# Side-chain swaps in an Fv against a phosphotransferase IIB component

The site on fructose-like phosphotransferase enzyme IIB component 1, from Bacillota, poses a problem of mixed chemistry. Its largely helical surface sets nonpolar side chains beside a histidine, acids and a lysine, so a binder has to cover greasy patches without stranding polar groups away from water.

Target sequence: MSKKIVGICACPVGIAHTYMAADAIEAAAKKLGYKSKVETQGSTGIEEKLSAKDLEEADLVIIATAVKLQEEDRLNGFEDKTVRVTLKDAITKSKEIIEENI

Starting Fv: VH: EVQLVQSGAEVKKPGASVKVSCKASGYIFISHMIHWVRQAPGQGLEWIGGISAEIDLIVYRRKFQGRVTMTADTSTSTVYMELSSLRSEDTAVYYCARLANNGGYDVWGQGTLVTVSS VL: DVQVTQSPSSLSASVGDRVTITCRSSQSALNRYGMQLLSWYLHKPGKAPQLLIYEASKLESGVPDRFSGSGSGTDFTLTISSLQPEDFATYYCMQVHGLTYTFGQGTKVEIK

Folding the sequences together gives this model.
């Protein structure tokens, strides 16, 4: 079975950086042969929201944010497979982040 | 009202550098990336790169990697683009543009003519 | 590398004509979130470019509704339903793919 990467991306003012980070995580996961689902949080609300099942099934959780996440309590209990990175690093280094932490 | 105002025209010799400024007003400066686009005589629009001060992100088109440097000064709401090792084919009008959240360039500077001639 | 090609390179038209310009990309403009990251611009000599259409089909505020965009994936169309004198210009599509922003080569719309 292919491994699964999930992510949450959030940016305080504009949503463009959020989408760039989410797209980069998904593209990197695809290049590495992994499944992925990435939630975005921005002015339009939460999109592609991760379920408890998504978090439980994930082999890696990537949090890329410049702000406090909405509904952050969902992440309680998953700390051992969670990595927190900047939006810039998610955008530019997602392949390396996945390789080093999966 | 949202505005981007660029520095004036430049005449340069081959091998020199040029630094063009783009001053933003009328919105929260760090909330949007500023990109640079040029148009050489008789040619179409060409993307050069972009910068976000909010997340310290700079992206360059591969063609310009190594010759272009973009910086931002948040205290003056100004972005700079410096292009080095100038060649005659770098003669163009250089525009700065604000990247909207929808992925389009919704506000543009007036353009800066850079002429490279011996 | 992303290649974006417009058709035609130029055309001649009269005021009142319906004008159609196509944009084809080597890469899909559709992102995972359902957005078609393709935009259309009008550019006149001595003026800055002007955004007309974003997300393939959405009209920018202040742009007349004679402009419309359609298409998805790799094939897109800009339509001017009834050409006006101020519409004689060069038109560009632009695609976002990853961190790459790619303009088409342009389509010059000239008075007949």
């Amino acid at each position: 079975m292919s491994k699964k990467i999930v992510g949450i991306c959030a940016c305080p003012v504009g949503i463009a950086h959020t989408y760039m980070a989410a797209d980069a995580i998904e593209a990197a996961a695809k290049k590495l042969g992994y499944k992925s689902k990435v939630e975005t949080q921005g002015s339009t609300g939460i999109e592609e929201k991760l379920s408890a099942k998504d978090l439980e099934e994930a082999d890696l959780v990537i949090i890329a944010t410049a702000v406090k996440l909405q509904e952050e309590d969902r992440l309680n209990g998953f700390e051992d497979k969670t990595v927190r990175v900047t939006l810039k690093d998610a955008i530019t280094k997602s392949k390396e982040i996945i390789e080093e932490n999966i | 009202e949202v505005q981007l105002v660029q520095s004036g025209a430049e005449v340069k010799k081959p091998g020199a550098s040029v630094k063009v400024s783009c001053k933003a007003s009328g919105y929260i400066f760090i909330s949007h990336m500023i990109h640079w686009v040029r148009q050489a005589p008789g040619q179409g629009l060409e993307w050069i790169g972009g910068i976000s001060a909010e997340i310290d992100l700079i992206v360059y088109r591969r063609k310009f990697q190594g010759r272009v440097t973009m910086t931002a000064d948040t205290s003056t709401s100004t972005v700079y683009m410096e292009l080095s090792s100038l060649r005659s084919e770098d003669t163009a009008v250089y525009y700065c543009a604000r990247l909207a959240n929808n992925g389009g360039y919704d506000v543009w500077g007036q353009g800066t003519l850079v002429t490279v001639s011996s | 590398d992303v290649q974006v090609t417009q058709s035609p390179s130029s055309l001649s038209a009269s005021v009142g004509d319906r004008v159609t310009i196509t944009c084809r990309s080597s890469q899909s403009a559709l992102n995972r979130y359902g957005m078609q990251l393709l935009s259309w611009y009008l550019h006149k000599p001595g003026k800055a470019p002007q955004l007309l259409i974003y997300e393939a089909s959405k009209l920018e505020s202040g742009v007349p509704d004679r402009f419309s965009g359609s298409g998805s994936g790799t094939d897109f169309t800009l339509t001017i339903s009834s050409l006006q004198p101020e519409d004689f210009a060069t038109y560009y599509c632009m695609q976002v793919h990853g961190l790459t922003y790619t303009f088409g080569q342009g389509t010059k719309v000239e008075i007949k």

All structures are computed, and calculation alone decides whether a swap counts as strengthening, weakening or preserving binding. Numbering runs sequentially along each chain, not by an antibody scheme, and binder residues are marked VH or VL. Each step is compared with the parent, the best design up to that point.

## VL G98F

VL Gly98, in CDR-L3, has no steady contact with the target. With phenylalanine here, predicted binding is about the same, and the parent stays. The ring reaches target Ala24, while VL Arg32 gains contacts and VL Tyr33 loses some, so the effects may cancel.

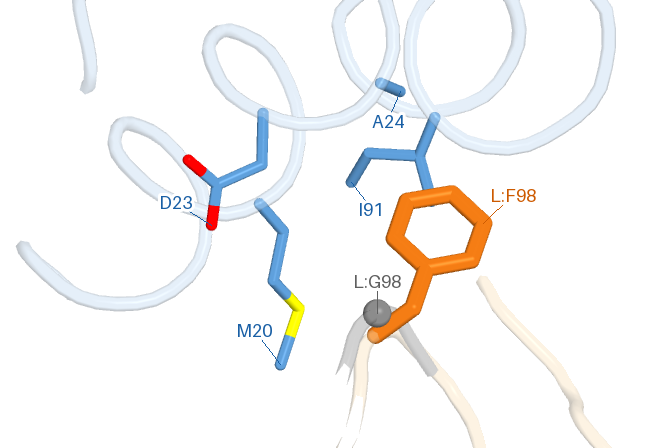
VL G98F, with the old side chain in gray, the new one in orange and target Met20, Asp23, Ala24 and Ile91 in blue. Throughout, dashed lines are the polar contacts of just the one model drawn; the description keeps to bonds found in a majority of the models.

## VH L57D

This swap puts aspartate in place of a CDR-H2 leucine that rests against target Ile91. The predicted loss is large, and the complex can no longer be modelled with confidence. A likely cause is the cost of stripping water from a carboxylate beside a nonpolar side chain.

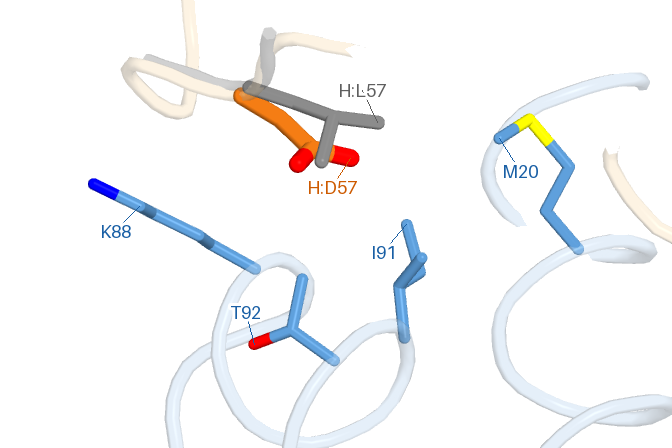
VH L57D with target Met20, Lys88, Ile91 and Thr92.

## VH G103F

VH Gly103, in CDR-H3, makes no lasting contact with the target. Phenylalanine is expected to enhance affinity, and this variant becomes the parent. The ring lies against target Ala16, Tyr19 and Met20, neighbors on one helical face, and probably buries nonpolar surface that glycine leaves uncovered.

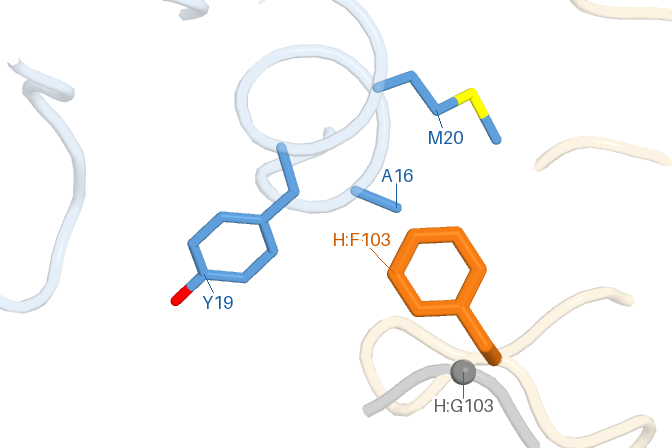
VH G103F with target Ala16, Tyr19 and Met20.

## VH F103Y

Tyrosine adds a hydroxyl to the ring that now touches target Ala16, Tyr19 and Met20. The variant is predicted to bind worse, so phenylalanine stays. Of those partners only Tyr19 remains, although VL Arg32 picks up target Asp23. The hydroxyl may need room or water, shifting the ring off the nonpolar patch.

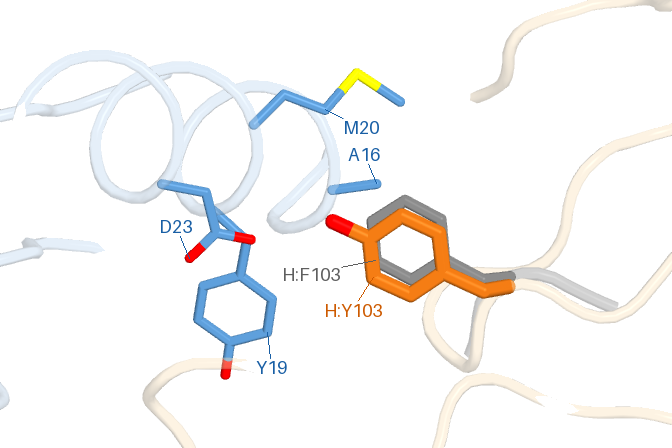
VH F103Y with target Ala16, Tyr19, Met20 and Asp23.

## VH D56E

VH Asp56, in CDR-H2, holds target Lys88 through a backbone hydrogen bond and a salt bridge. Lengthening it to glutamate leaves predicted affinity essentially level, and the swap is not kept. The backbone bond survives, but the salt bridge goes, as do the contacts between VH Glu54 and target His17. Neither lost interaction appears essential.

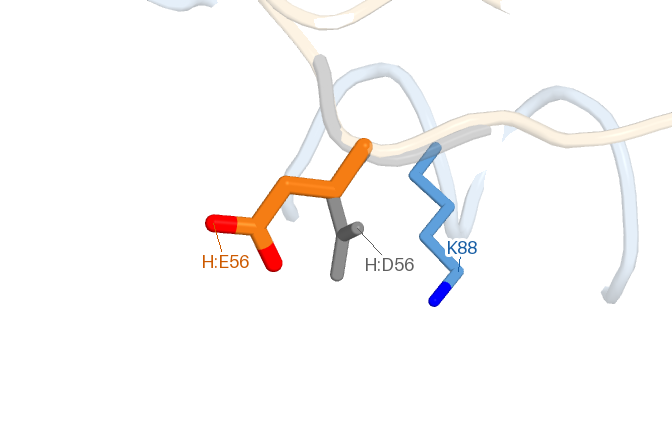
VH D56E with target Lys88.

## VH E54R

Arginine reverses the charge of VH Glu54, a CDR-H2 residue that touches and hydrogen-bonds to target His17. The calculation has no clear preference, so the parent stands. Arginine only grazes target Cys11, Val13, His17, Ala66 and Val67, which again suggests that the glutamate's bond adds little net benefit.

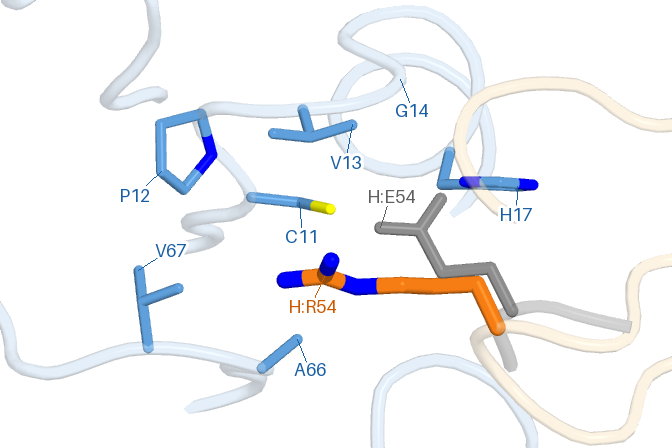
VH E54R with target residues including Cys11, Val13, His17, Ala66 and Val67.

## VH M33V

In CDR-H1, VH Met33 lies against target Met20. Valine is strongly disfavored by the calculation, which yields no reliable binding geometry. A short, branched side chain presumably cannot match the reach and flexibility of methionine.

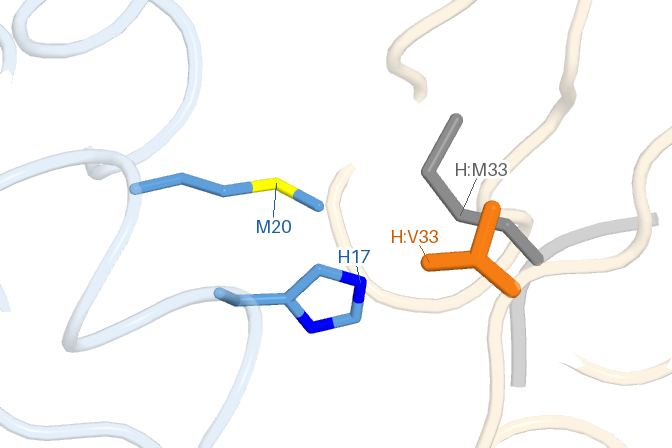
VH M33V with target His17 and Met20.

## VL L99F

VL Leu99, in CDR-L3, shares target Ile91 with VH Leu57. Swapping it for phenylalanine is predicted to diminish binding sharply. There is no trustworthy model of the new contacts, but since both residues are nonpolar, the ring's size or shape is the likely problem.

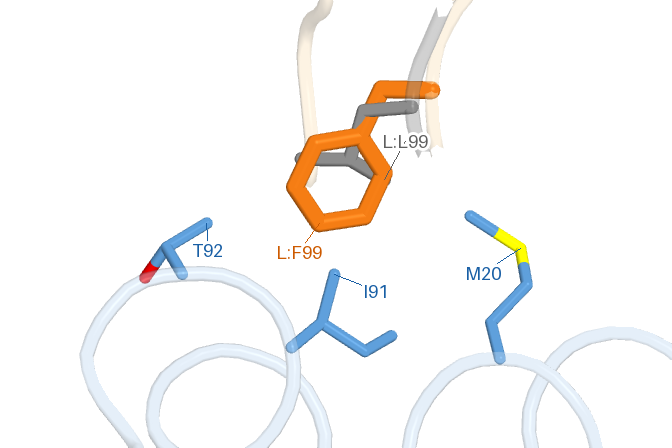
VL L99F with target Met20, Ile91 and Thr92.

## VH S52T

VH Ser52, in CDR-H2, sits against target His17 and hydrogen-bonds to it. Threonine is expected to reduce affinity and is dropped. It still touches the histidine but makes no hydrogen bond, and VH Glu54 loses its hold there too. The added methyl may prevent the hydroxyl from lining up.

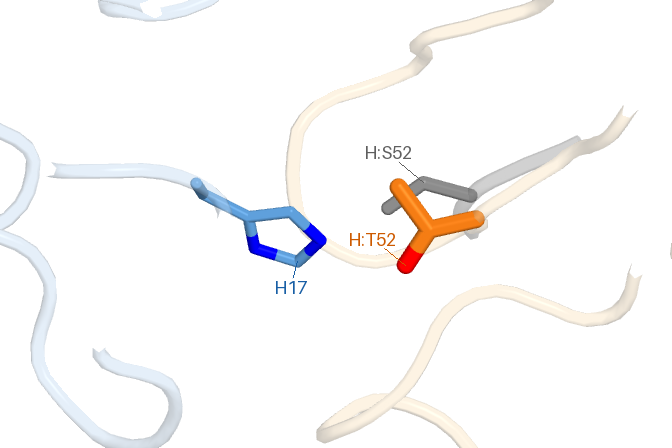
VH S52T with target His17.

## VH S52M

Methionine replaces the same serine, removing the hydroxyl that bonds to target His17. The result is a large predicted loss, with no dependable placement of the Fv. Extra bulk in a confined spot could be responsible, along with the missing bond.

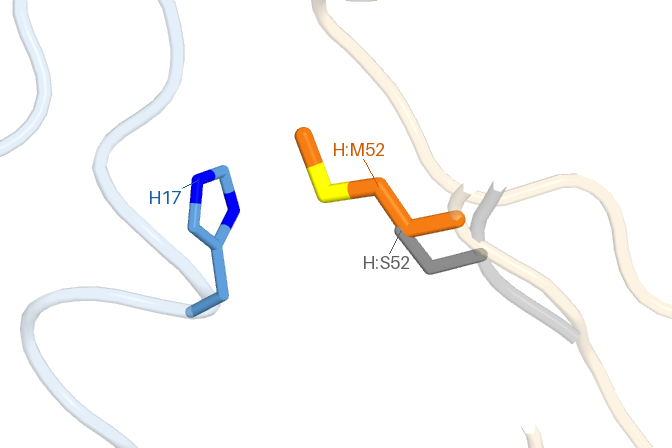
VH S52M with target His17.

## VH A100G

This step removes the methyl of VH Ala100, a CDR-H3 residue without a steady target partner. Computed binding hardly moves, and alanine is retained. Glycine finds no partner either, consistent with a position outside the contact surface.

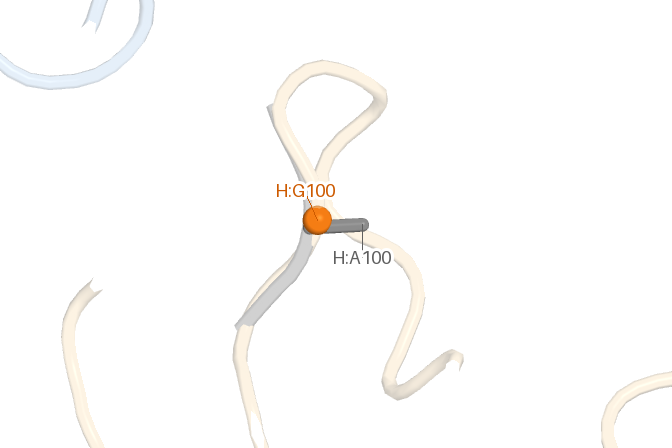
VH A100G, with no target residue near enough to draw.

## VL Y33L

In the parent, VL Tyr33 of CDR-L1 touches target Tyr19, Ala22 and Thr40. Leucine is predicted to boost binding greatly and is carried forward. It keeps Tyr19 and Ala22 and trades Thr40 for target Asp23.

The surroundings shift too. VL Arg32 gains a backbone hydrogen bond to target Asp23 and a contact with Ala27, while losing its salt bridge to target Glu26. VH Asn101 bonds to the backbone of target Ala16. The smaller side chain plausibly lets CDR-L1 settle more snugly along the helix.

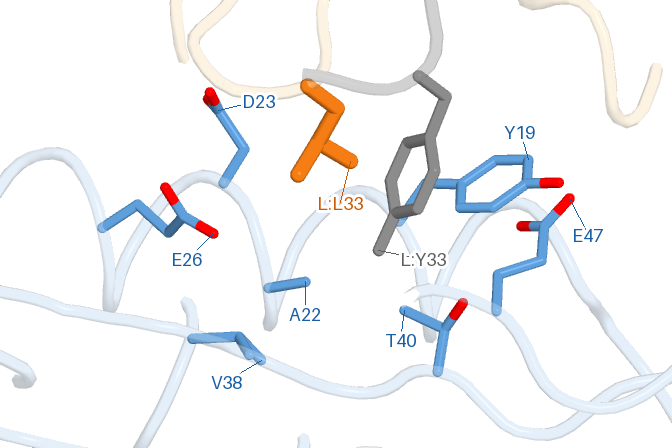
VL Y33L with target residues including Tyr19, Ala22, Asp23, Glu26 and Thr40.

## VH E54L

VH Glu54 now touches target Cys11 as well as bonding to target His17. Nonpolar leucine is predicted to bind about equally well, and the parent is unchanged. Leucine stays against the histidine without a hydrogen bond, and the bond from VH Asn101 to target Ala16 disappears. With acidic, basic and nonpolar residues faring alike, this position seems permissive.

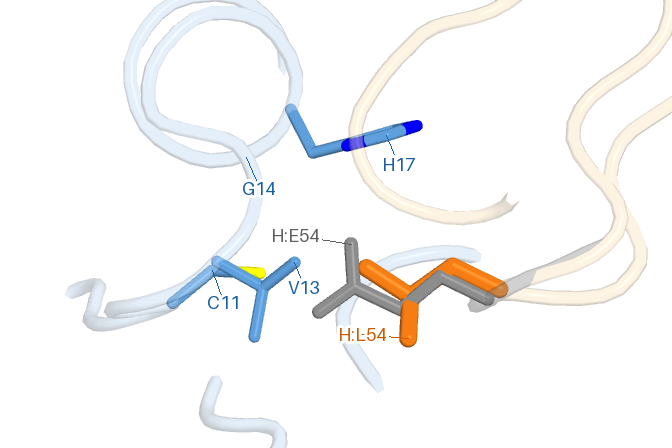
VH E54L with target Cys11, Val13, Gly14 and His17.

## VL R32T

VL Arg32, in CDR-L1, bonds through its backbone to target Asp23 and touches target Glu26, Ala27 and Lys30, bringing two positive charges close together. Threonine is favored by the calculation and joins the parent. It preserves the backbone bond and the Glu26 and Ala27 contacts, and adds a side-chain hydrogen bond to Asp23. The gain may come from that bond, from relieving repulsion with Lys30, or from both.

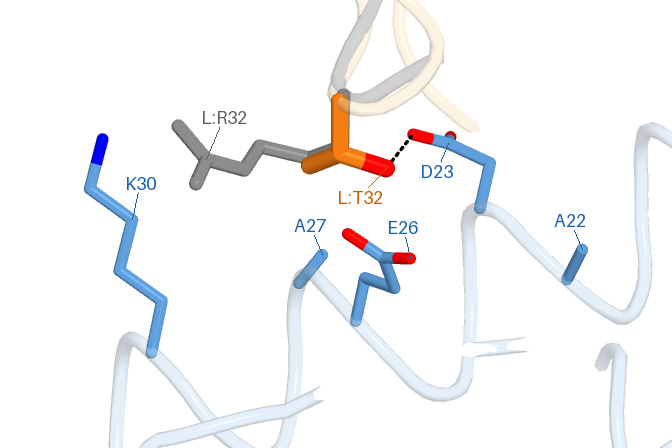
VL R32T with target Ala22, Asp23, Glu26, Ala27 and Lys30.

## VH S52R

Here a long, charged arginine replaces the serine bonded to target His17. Predicted affinity falls steeply. Arginine still touches and hydrogen-bonds to the histidine, but VH Glu54 and VH Ile55 both lose contact with it. Taken with threonine and methionine, this suggests that the position needs a small residue, and that a hydrogen bond alone is not enough.

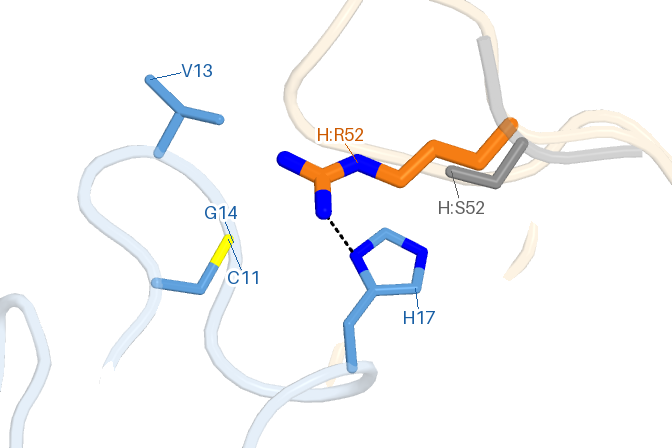
VH S52R with target Cys11, Val13, Gly14 and His17.

## VL T32P

VL Thr32 bonds to target Asp23 through both backbone and side chain, and touches target Glu26 and Ala27. The proline variant is predicted to bind far worse, so threonine remains. Proline meets Asp23 and Glu26 but loses Ala27 and the hydrogen bonds. Its lack of both a backbone NH and a hydroxyl probably explains this, though its ring may also distort the loop.

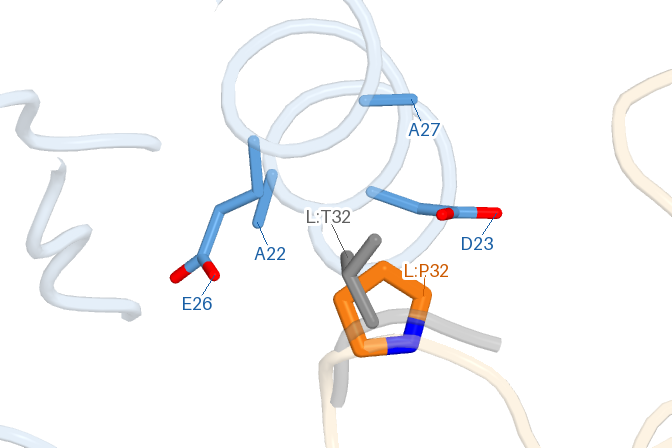
VL T32P with target Ala22, Asp23, Glu26 and Ala27.

## VL E60Q

Glutamine neutralizes VL Glu60, a CDR-L2 residue with no persistent target contact. No real change in affinity is expected, and the swap is left out. Glutamine does not engage the target either, so this charge is probably too distant to matter.

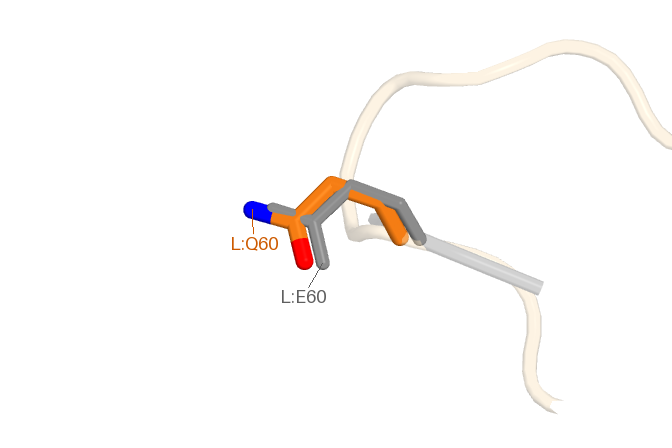
VL E60Q, with no target residue within drawing range.

## The design with VH G103F, VL Y33L and VL R32T

The best design of the series carries these three swaps. It is predicted to bind far better than the starting Fv, and its interface is modelled with confidence.

Final Fv: VH: EVQLVQSGAEVKKPGASVKVSCKASGYIFISHMIHWVRQAPGQGLEWIGGISAEIDLIVYRRKFQGRVTMTADTSTSTVYMELSSLRSEDTAVYYCARLANNFGYDVWGQGTLVTVSS VL: DVQVTQSPSSLSASVGDRVTITCRSSQSALNTLGMQLLSWYLHKPGKAPQLLIYEASKLESGVPDRFSGSGSGTDFTLTISSLQPEDFATYYCMQVHGLTYTFGQGTKVEIK

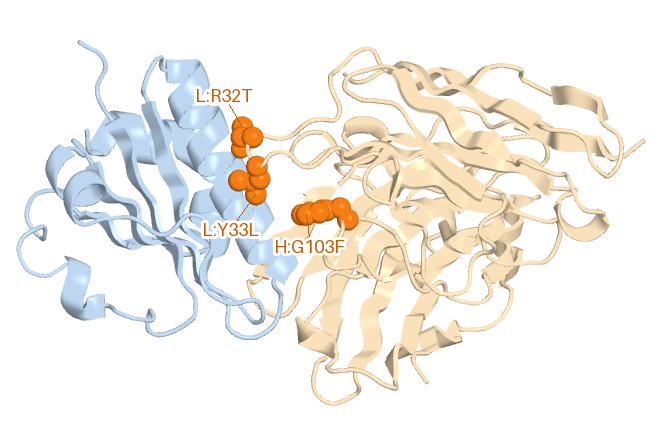
The final complex, with the target in pale blue, the binder in pale orange and side chains that differ from the start as orange spheres.

## What this target wants from a binder

The predictions favor well-fitted nonpolar cover for target Ala16, Tyr19, Met20 and Ala22, supplied by VH Phe103, VH Met33 and VL Leu33. Target Ile91 is best served by its two leucine partners, VH Leu57 and VL Leu99. Shape appears to count as much as greasiness, since introducing phenylalanine helps, harms or does nothing depending on the position.

At the polar anchors, the calculation prefers small hydroxyl side chains: VH Ser52 for target His17, and VL Thr32, with its free backbone NH, for target Asp23. The salt bridges to target Lys88 and Glu26 look dispensable. VH positions 54, 56 and 100 and VL positions 60 and 98 tolerate the swaps tried. Other contacts, such as VH Ile55 with target Leu87 and VL Met35 with target Tyr19, remain untested.

The predictions argue against anything larger than serine at VH 52, a short branched residue at VH 33, an acid at VH 57, a ring hydroxyl at VH 103, an aromatic ring at VL 99 and proline at VL 32.